# Mutating a minibinder against an L,D-TPase domain

The target is an L,D-TPase catalytic domain-containing protein from Peribacillus asahii.

Target sequence: MKGIVGKKGFTTNKKEGDGKSPIGMYSFGTAFGSGAKPSGMKLTYKKTTKYDYWVDDVTSKDYNKWITYKGVPTKKWKSFERMNHSLYRYGVVINYNVNPIVKGKGSAIFLHIWRGENGVTAGCVATSEKNVLRLLNWLNPSKHPHIIMDTIETL

Starting minibinder: RRRRYVIIILPPTESFRRAYRRSRARVFDADADGDGDDDANRVEIVLIDADEDPEEMRRLKEELRRRRR

This is the structural model for those sequences.
């Protein structure tokens, strides 16, 4: 299936804000979205609200974490993603830089819906809504799925 | 002809995980820079069930066994 990644391609040395997707092999975290949980999904699903954020502020103790917060987010963090977003109608967390979290090495790496095949991301993996839903229904957490981002000889 | 892939595998066996780590340890990749390359962000997404996709798994393992320059 067709997909897009960070506008500057892949890297082995990702940094916050570099526009690149991390080369490597990673497990998945929670599936999420503003949409109704897909009927065939086996993953844990977190339905998002306007109070859900992912923090990408490198100075914060909350860096690279999902935080539910009912206060004013701009008073708490210098930078963050709003998780209730049209491109995040369906998605899944990619466990990059999470065990341990290293500040500044990059954050908020998801698989989510694209604006179109000619779009770009800041580091996430994206594809069509149809393909995101196909993937989320195909994933089985008991089989420990992993995602590999890499440059490889044509298979 | 190297391509950018997003490969999703269930399950990655310990043998496969070890093979991937060895393959990455042998490769010195410069970071990809998208300047002048309109396709730097385009990938092929490939789904592999290791139990149901034996030919795709075999091809991927063979590619990983080749030493990267």
């Amino acid at each position: 299936m067709k997909g897009i990644v960070g506008k500057k391609g892949f890297t082995t040395n990702k940094k916050e804000g570099d526009g690149k997707s991390p080369i490597g092999m990673y497990s998945f975290g929670t599936a999420f979205g503003s949409g109704a949980k897909p009927s065939g999904m086996k993953l844990t699903y977190k339905k998002t609200t306007k109070y859900d954020y992912w923090v990408d502020d490198v100075t914060s103790k909350d860096y690279n974490k999902w935080i539910t917060y009912k206060g004013v987010p701009t008073k708490k963090w210098k930078s963050f993603e709003r998780m209730n977003h049209s491109l995040y109608r369906y998605g899944v967390v990619i466990n990059y830089n999470v065990n341990p979290i290293v500040k500044g090495k990059g954050s908020a790496i998801f698989l989510h819906i694209w604006r179109g095949e000619n779009g770009v991301t800041a580091g996430c993996v994206a594809t069509s809504e149809k393909n995101v839903l196909r993937l989320l229904n195909w994933l089985n957490p008991s089989k420990h799925p992993h995602i590999i981002m890499d440059t490889i000889e044509t298979l | 002809r190297r391509r950018r892939y997003v490969i999703i595998i269930l399950p990655p066996t310990e043998s496969f995980r070890r093979a991937y780590r060895r393959s990455r340890a042998r490769v010195f990749d410069a970071d990809a820079d998208g300047d002048g390359d309109d396709d730097a962000n385009r990938v092929e997404i490939v789904l592999i069930d290791a139990d149901e996709d034996p030919e795709e798994m075999r091809r991927l393992k063979e590619e990983l066994r080749r030493r990267r320059r």

Every structure and binding change described here is a computer prediction, not a laboratory observation.

## 1. R1H/E44Y

R1H/E44Y leaves predicted binding about the same. At the binder's N-terminus, histidine still hydrogen-bonds through its backbone to target E153 and T154, though the backbone-to-backbone link with T154 goes. In the binder's second strand, Y44 only grazes target M1, as glutamate did. The starting design remains the current lead.

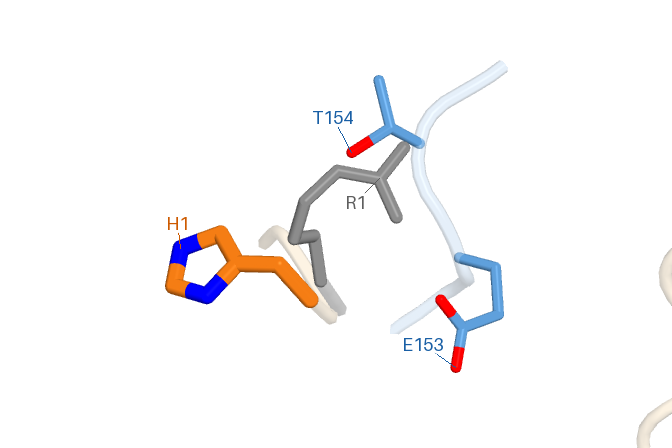
R1H beside target E153 and T154, with the old side chain in gray, the new one in orange and target residues in blue. Throughout, dashed lines are the polar contacts of just the one model drawn; the discussion ignores those that don't recur across predictions.

## 2. A32L/K61R

Predicted affinity increases with A32L/K61R. The binder's loop alanine hardly reached target F10, whereas leucine rests against F10, T11 and I23. Binder R24 also trades its salt bridge with target D150 for hydrogen bonds to the T12 and I23 backbones.

Position 61, in the binder's second helix, makes no lasting contact either way. Leucine's larger nonpolar surface is a plausible cause, but the mutations are not tested separately. Both carry forward.

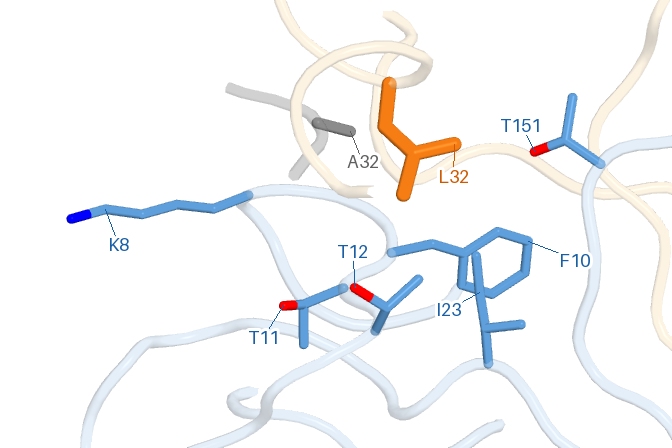
A32L with target K8, F10, T11, T12, I23 and T151.

## 3. D29N/A40V

D29N/A40V gives a predicted loss. Binder D29 hydrogen-bonded from its loop to target T11 and T12, while neutral asparagine merely skims I23. Binder R24 also loses its bonds to the target backbone. V40, later in the loop, gains contact with target K8, apparently too little to compensate. Neither mutation is kept.

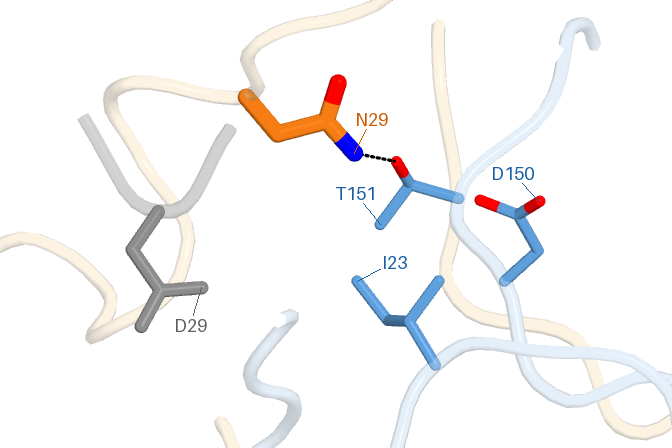
D29N with target I23, D150 and T151, the old binder overlaid on the new pose.

## 4. R2N/E63N

With R2N/E63N, predicted binding is stronger. In the binder's second helix, E63 placed a negative charge near target E153. Asparagine removes that likely repulsion and hydrogen-bonds to the backbone of target E153 and T154.

In the binder's first strand, N2 stays against target T151 and I152 but bonds to the backbone of E153 instead of T151. Binder R24 returns to its salt bridge with target D150. Either mutation could contribute, and this mutant becomes the current lead.

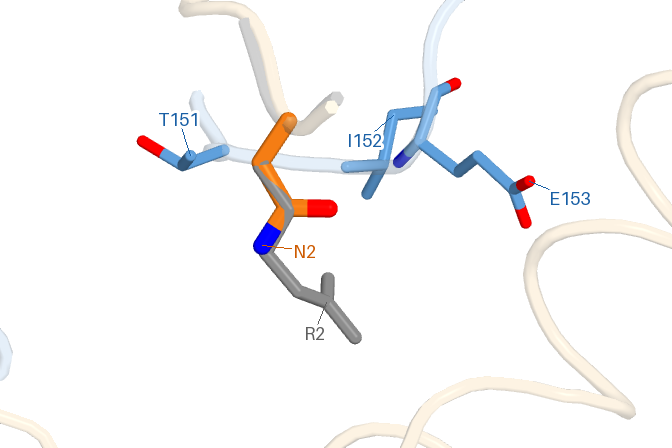
R2N alongside target T151, I152 and E153.

## 5. S23A/D29N

Predicted affinity decreases for S23A/D29N. Neither binder position, 23 in the first helix or 29 in the following loop, holds a steady target contact in the current lead or the mutant. The contacts do not explain this loss, and the pair is dropped.

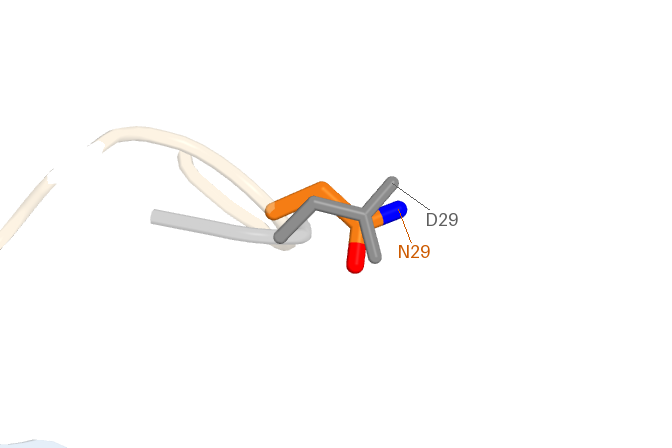
D29N, with no target residue near enough to draw.

## 6. R17I/S23A

R17I/S23A weakens predicted binding. In the binder's first helix, isoleucine lies against target M25 as arginine did, and position 23 stays off the interface. However, the binder shifts: R4 and Y5 gain contacts, while R1 loses its backbone bonds to target T154. S23A is shared with the previous mutant, making it a suspect. The current lead stands.

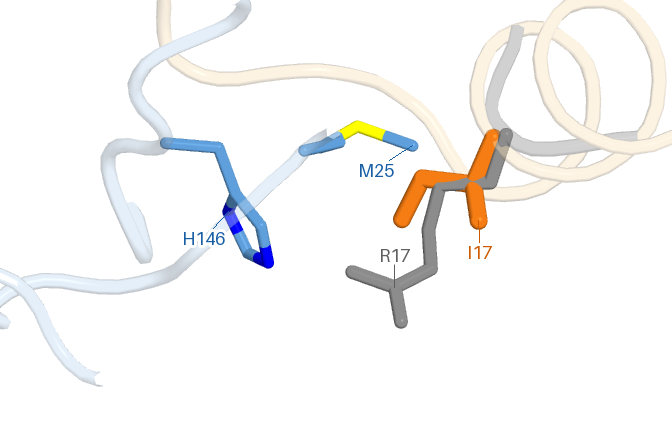
R17I near target M25 and H146.

## 7. R59L/R67L

The R59L/R67L mutant shows a predicted loss. In the binder's second helix, R59 hydrogen-bonded to the backbone of target L155. In its tail, R67 formed a salt bridge with target D150 and bonded to the T151 backbone. The leucines touch target L155 and I152, but their side chains cannot make those polar links, which probably explains the cost. Both arginines stay.

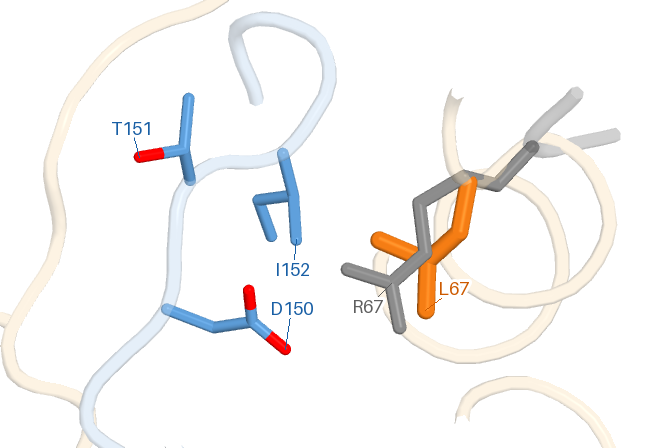
R67L with target D150, T151 and I152.

## 8. N41F/L47Y

Predicted affinity hardly moves with N41F/L47Y. Binder F41, just before the second strand, gives up a hydrogen bond to the backbone of target G119 and spreads across I4, K7, N118, G119 and V120. Within that strand, Y47 meets target M1, L135 and W138, as leucine did. The broader contact brings no net benefit, so the lead is unchanged.

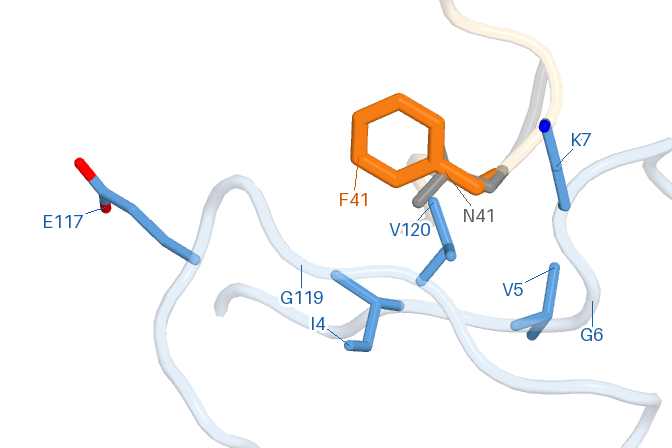
N41F among target I4, V5, G6, K7, E117, G119 and V120.

## 9. R4M/E44G

For R4M/E44G, predicted binding is much weaker. Local contacts explain little: binder M4 still leans on target F10, and position 44 remains marginal to target M1. Elsewhere, some contacts form while binder R1 lets go of target T154. Flexible glycine may destabilize the binder's second strand, which tolerated tyrosine here, but R4M could also be responsible. The pair is discarded.

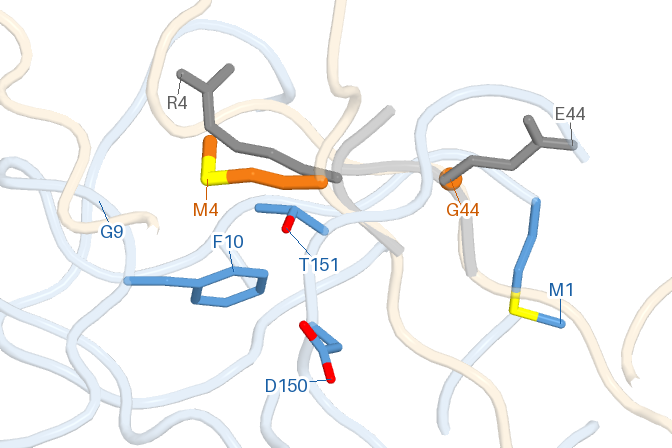
R4M/E44G with target M1, G9, F10, D150 and T151.

## 10. I8V/A40V

I8V/A40V produces no clear predicted change. In the binder's first strand, the smaller valine still reaches the hydrophobic patch of target F28, L135, W138 and I147. Binder V40 sits more closely against target K8 and G9 than alanine did. A40V appearing harmless here points toward D29N in mutant 3. The current lead is retained.

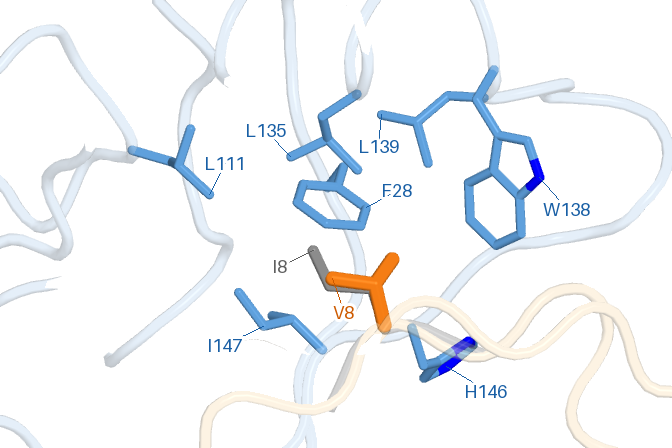
I8V with target F28, L111, L135, W138, L139, H146 and I147.

## 11. I7F/L47I

I7F/L47I brings a large predicted loss. Binder F7 keeps the first strand's backbone pairing with target I148 and adds side-chain contact with I148 and I152, while binder I47 retains leucine's partners. Yet binder R1, N2 and Y5 lose interactions with the target's C-terminal stretch. The bulky ring may disturb that pairing, or isoleucine's branching may fit poorly at 47. Neither is adopted.

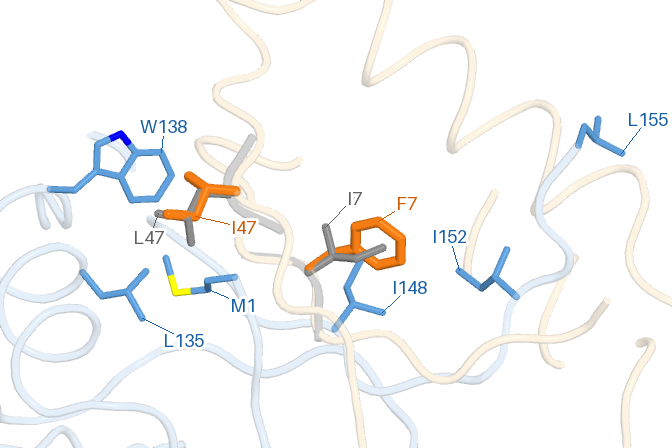
I7F/L47I with target M1, L135, W138, I148, I152 and L155.

## 12. R3G/R24N

With R3G/R24N, predicted affinity decreases. Binder G3 preserves the backbone bond to target I152, though glycine may loosen the first strand. In the binder's first helix, short, neutral N24 loses arginine's contact with target I23 and its salt bridge to D150. Either effect could matter, and the lead stays as it is.

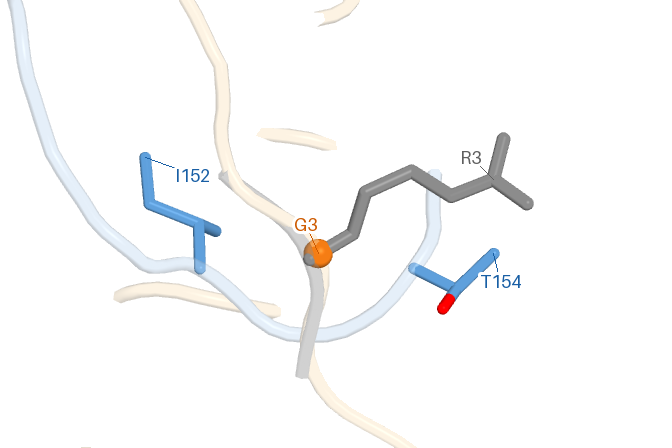
R3G next to target I152 and T154.

## 13. F16Y/D49E

F16Y/D49E makes predicted binding far weaker. In the binder's first helix, Y16 holds on to target I148 but loses M25. In its second strand, the longer E49 lies against target W138 instead of pairing with K143, and binder D51 loses its K143 salt bridge too. These conservative swaps may misplace a charge or bring a hydroxyl into a nonpolar patch. Both are left behind.

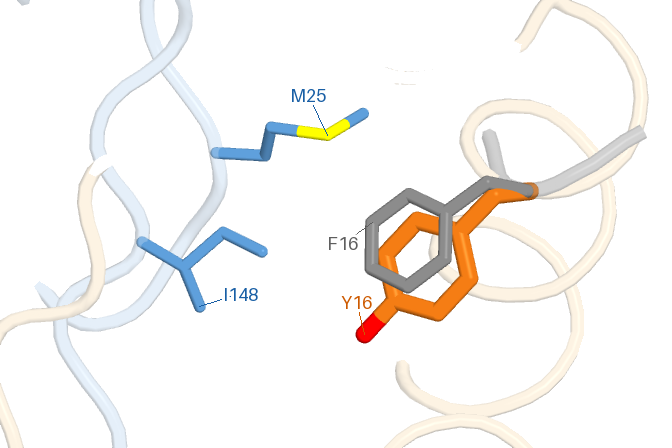
F16Y beside target M25 and I148.

## 14. Y20F/L32M

Predicted binding is essentially unchanged by Y20F/L32M. In the binder's first helix, F20 loses the hydrogen bond to target D150 but still covers G24, M25 and I148. Binder M32 does not maintain leucine's contact with target I23. Neither lost interaction seems essential here, and the current lead holds.

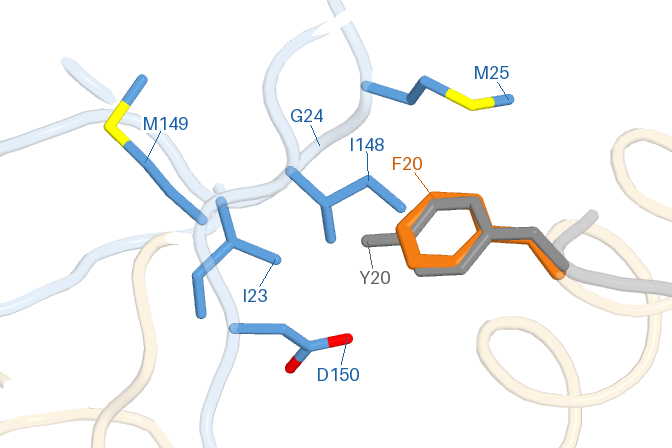
Y20F with target I23, G24, M25, I148, M149 and D150.

## 15. N2R/R17I

N2R/R17I leaves predicted affinity about level. Restored binder R2 bonds to the backbone of target T151 instead of E153, and binder I17 keeps contact with target M25. Binder R24 again swaps target D150 for the T12 and I23 backbones. Unless these mutations offset each other, this suggests that E63N drove the predicted gain in mutant 4, and S23A the predicted loss in mutant 6. The lead keeps N2 and R17.

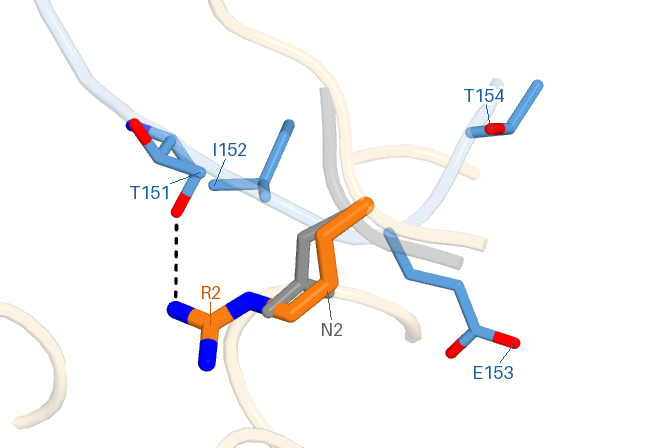
N2R with target T151, I152, E153 and T154.

## 16. Y20M/L32K

With Y20M/L32K, predicted affinity decreases sharply. Binder M20 reaches target M25 and I148 but loses G24 and D150, and binder K32 finds no stable partner. Binder R24 also disengages from target I23 and D150. Since phenylalanine was tolerated at 20, losing the aromatic ring is a plausible cause, though lysine's charge may contribute. The mutant is set aside.

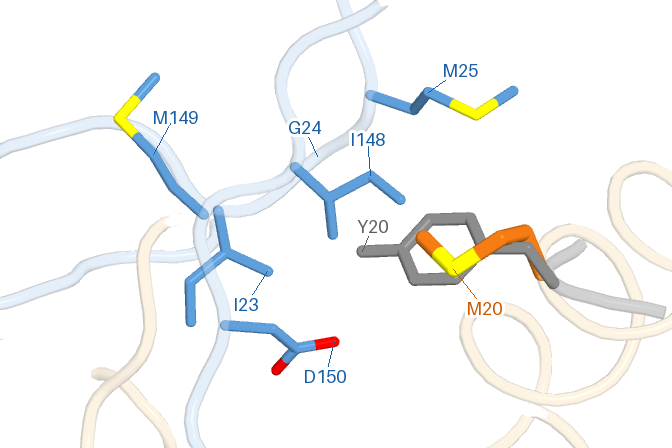
Y20M with target I23, G24, M25, I148, M149 and D150.

## The final design

The best design is mutant 4, which carries R2N/A32L/K61R/E63N relative to the start. Its predicted binding is stronger than the starting design's, and its interface is modelled with confidence.

Final sequence: RNRRYVIIILPPTESFRRAYRRSRARVFDADLDGDGDDDANRVEIVLIDADEDPEEMRRLRENLRRRRR

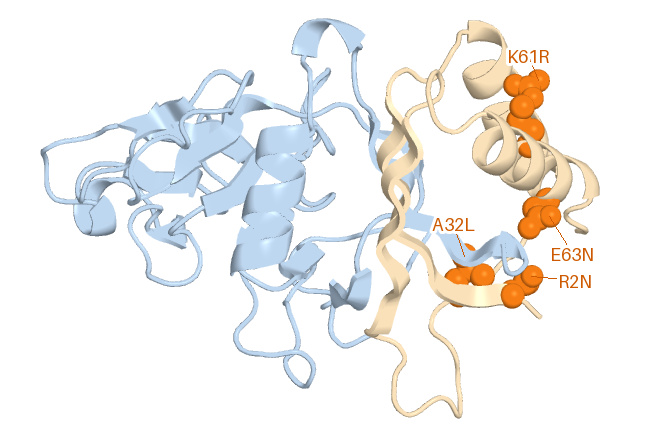
The whole final complex, with the target in pale blue, the binder in pale orange and side chains that differ from the start as orange spheres.

## What this target wants

The predictions favor a binder whose strands pair with both ends of the target sequence. Binder positions 3, 5, 7 and 9 make backbone bonds along target H146 to I152, while 41, 43 and 45 follow target M1 to V5. Hydrophobic side chains at binder 8 and 47 cover target L135 and W138, with valine tolerated at 8 and tyrosine at 47.

On the binder's first helix, they favor phenylalanine at 16 and an aromatic ring at 20, both over target M25 and I148. Leucine at binder 32 accompanies a predicted gain, though methionine appears acceptable.

Around these patches, the preferred binder has arginines at 24 and 67 near target D150, a hydrogen-bond donor at 59 for target L155, aspartates at 49 and 51 for target K143, and a neutral polar residue at 63 beside target E153.

Because the mutations come in pairs, individual warnings are inferences. The predictions argue against glycine in the binder's strands, leucines replacing its hydrogen-bonding arginines, and the I7F/L47I and F16Y/D49E combinations. They also favor keeping binder S23 and D29, although neither steadily touches the target in the final design.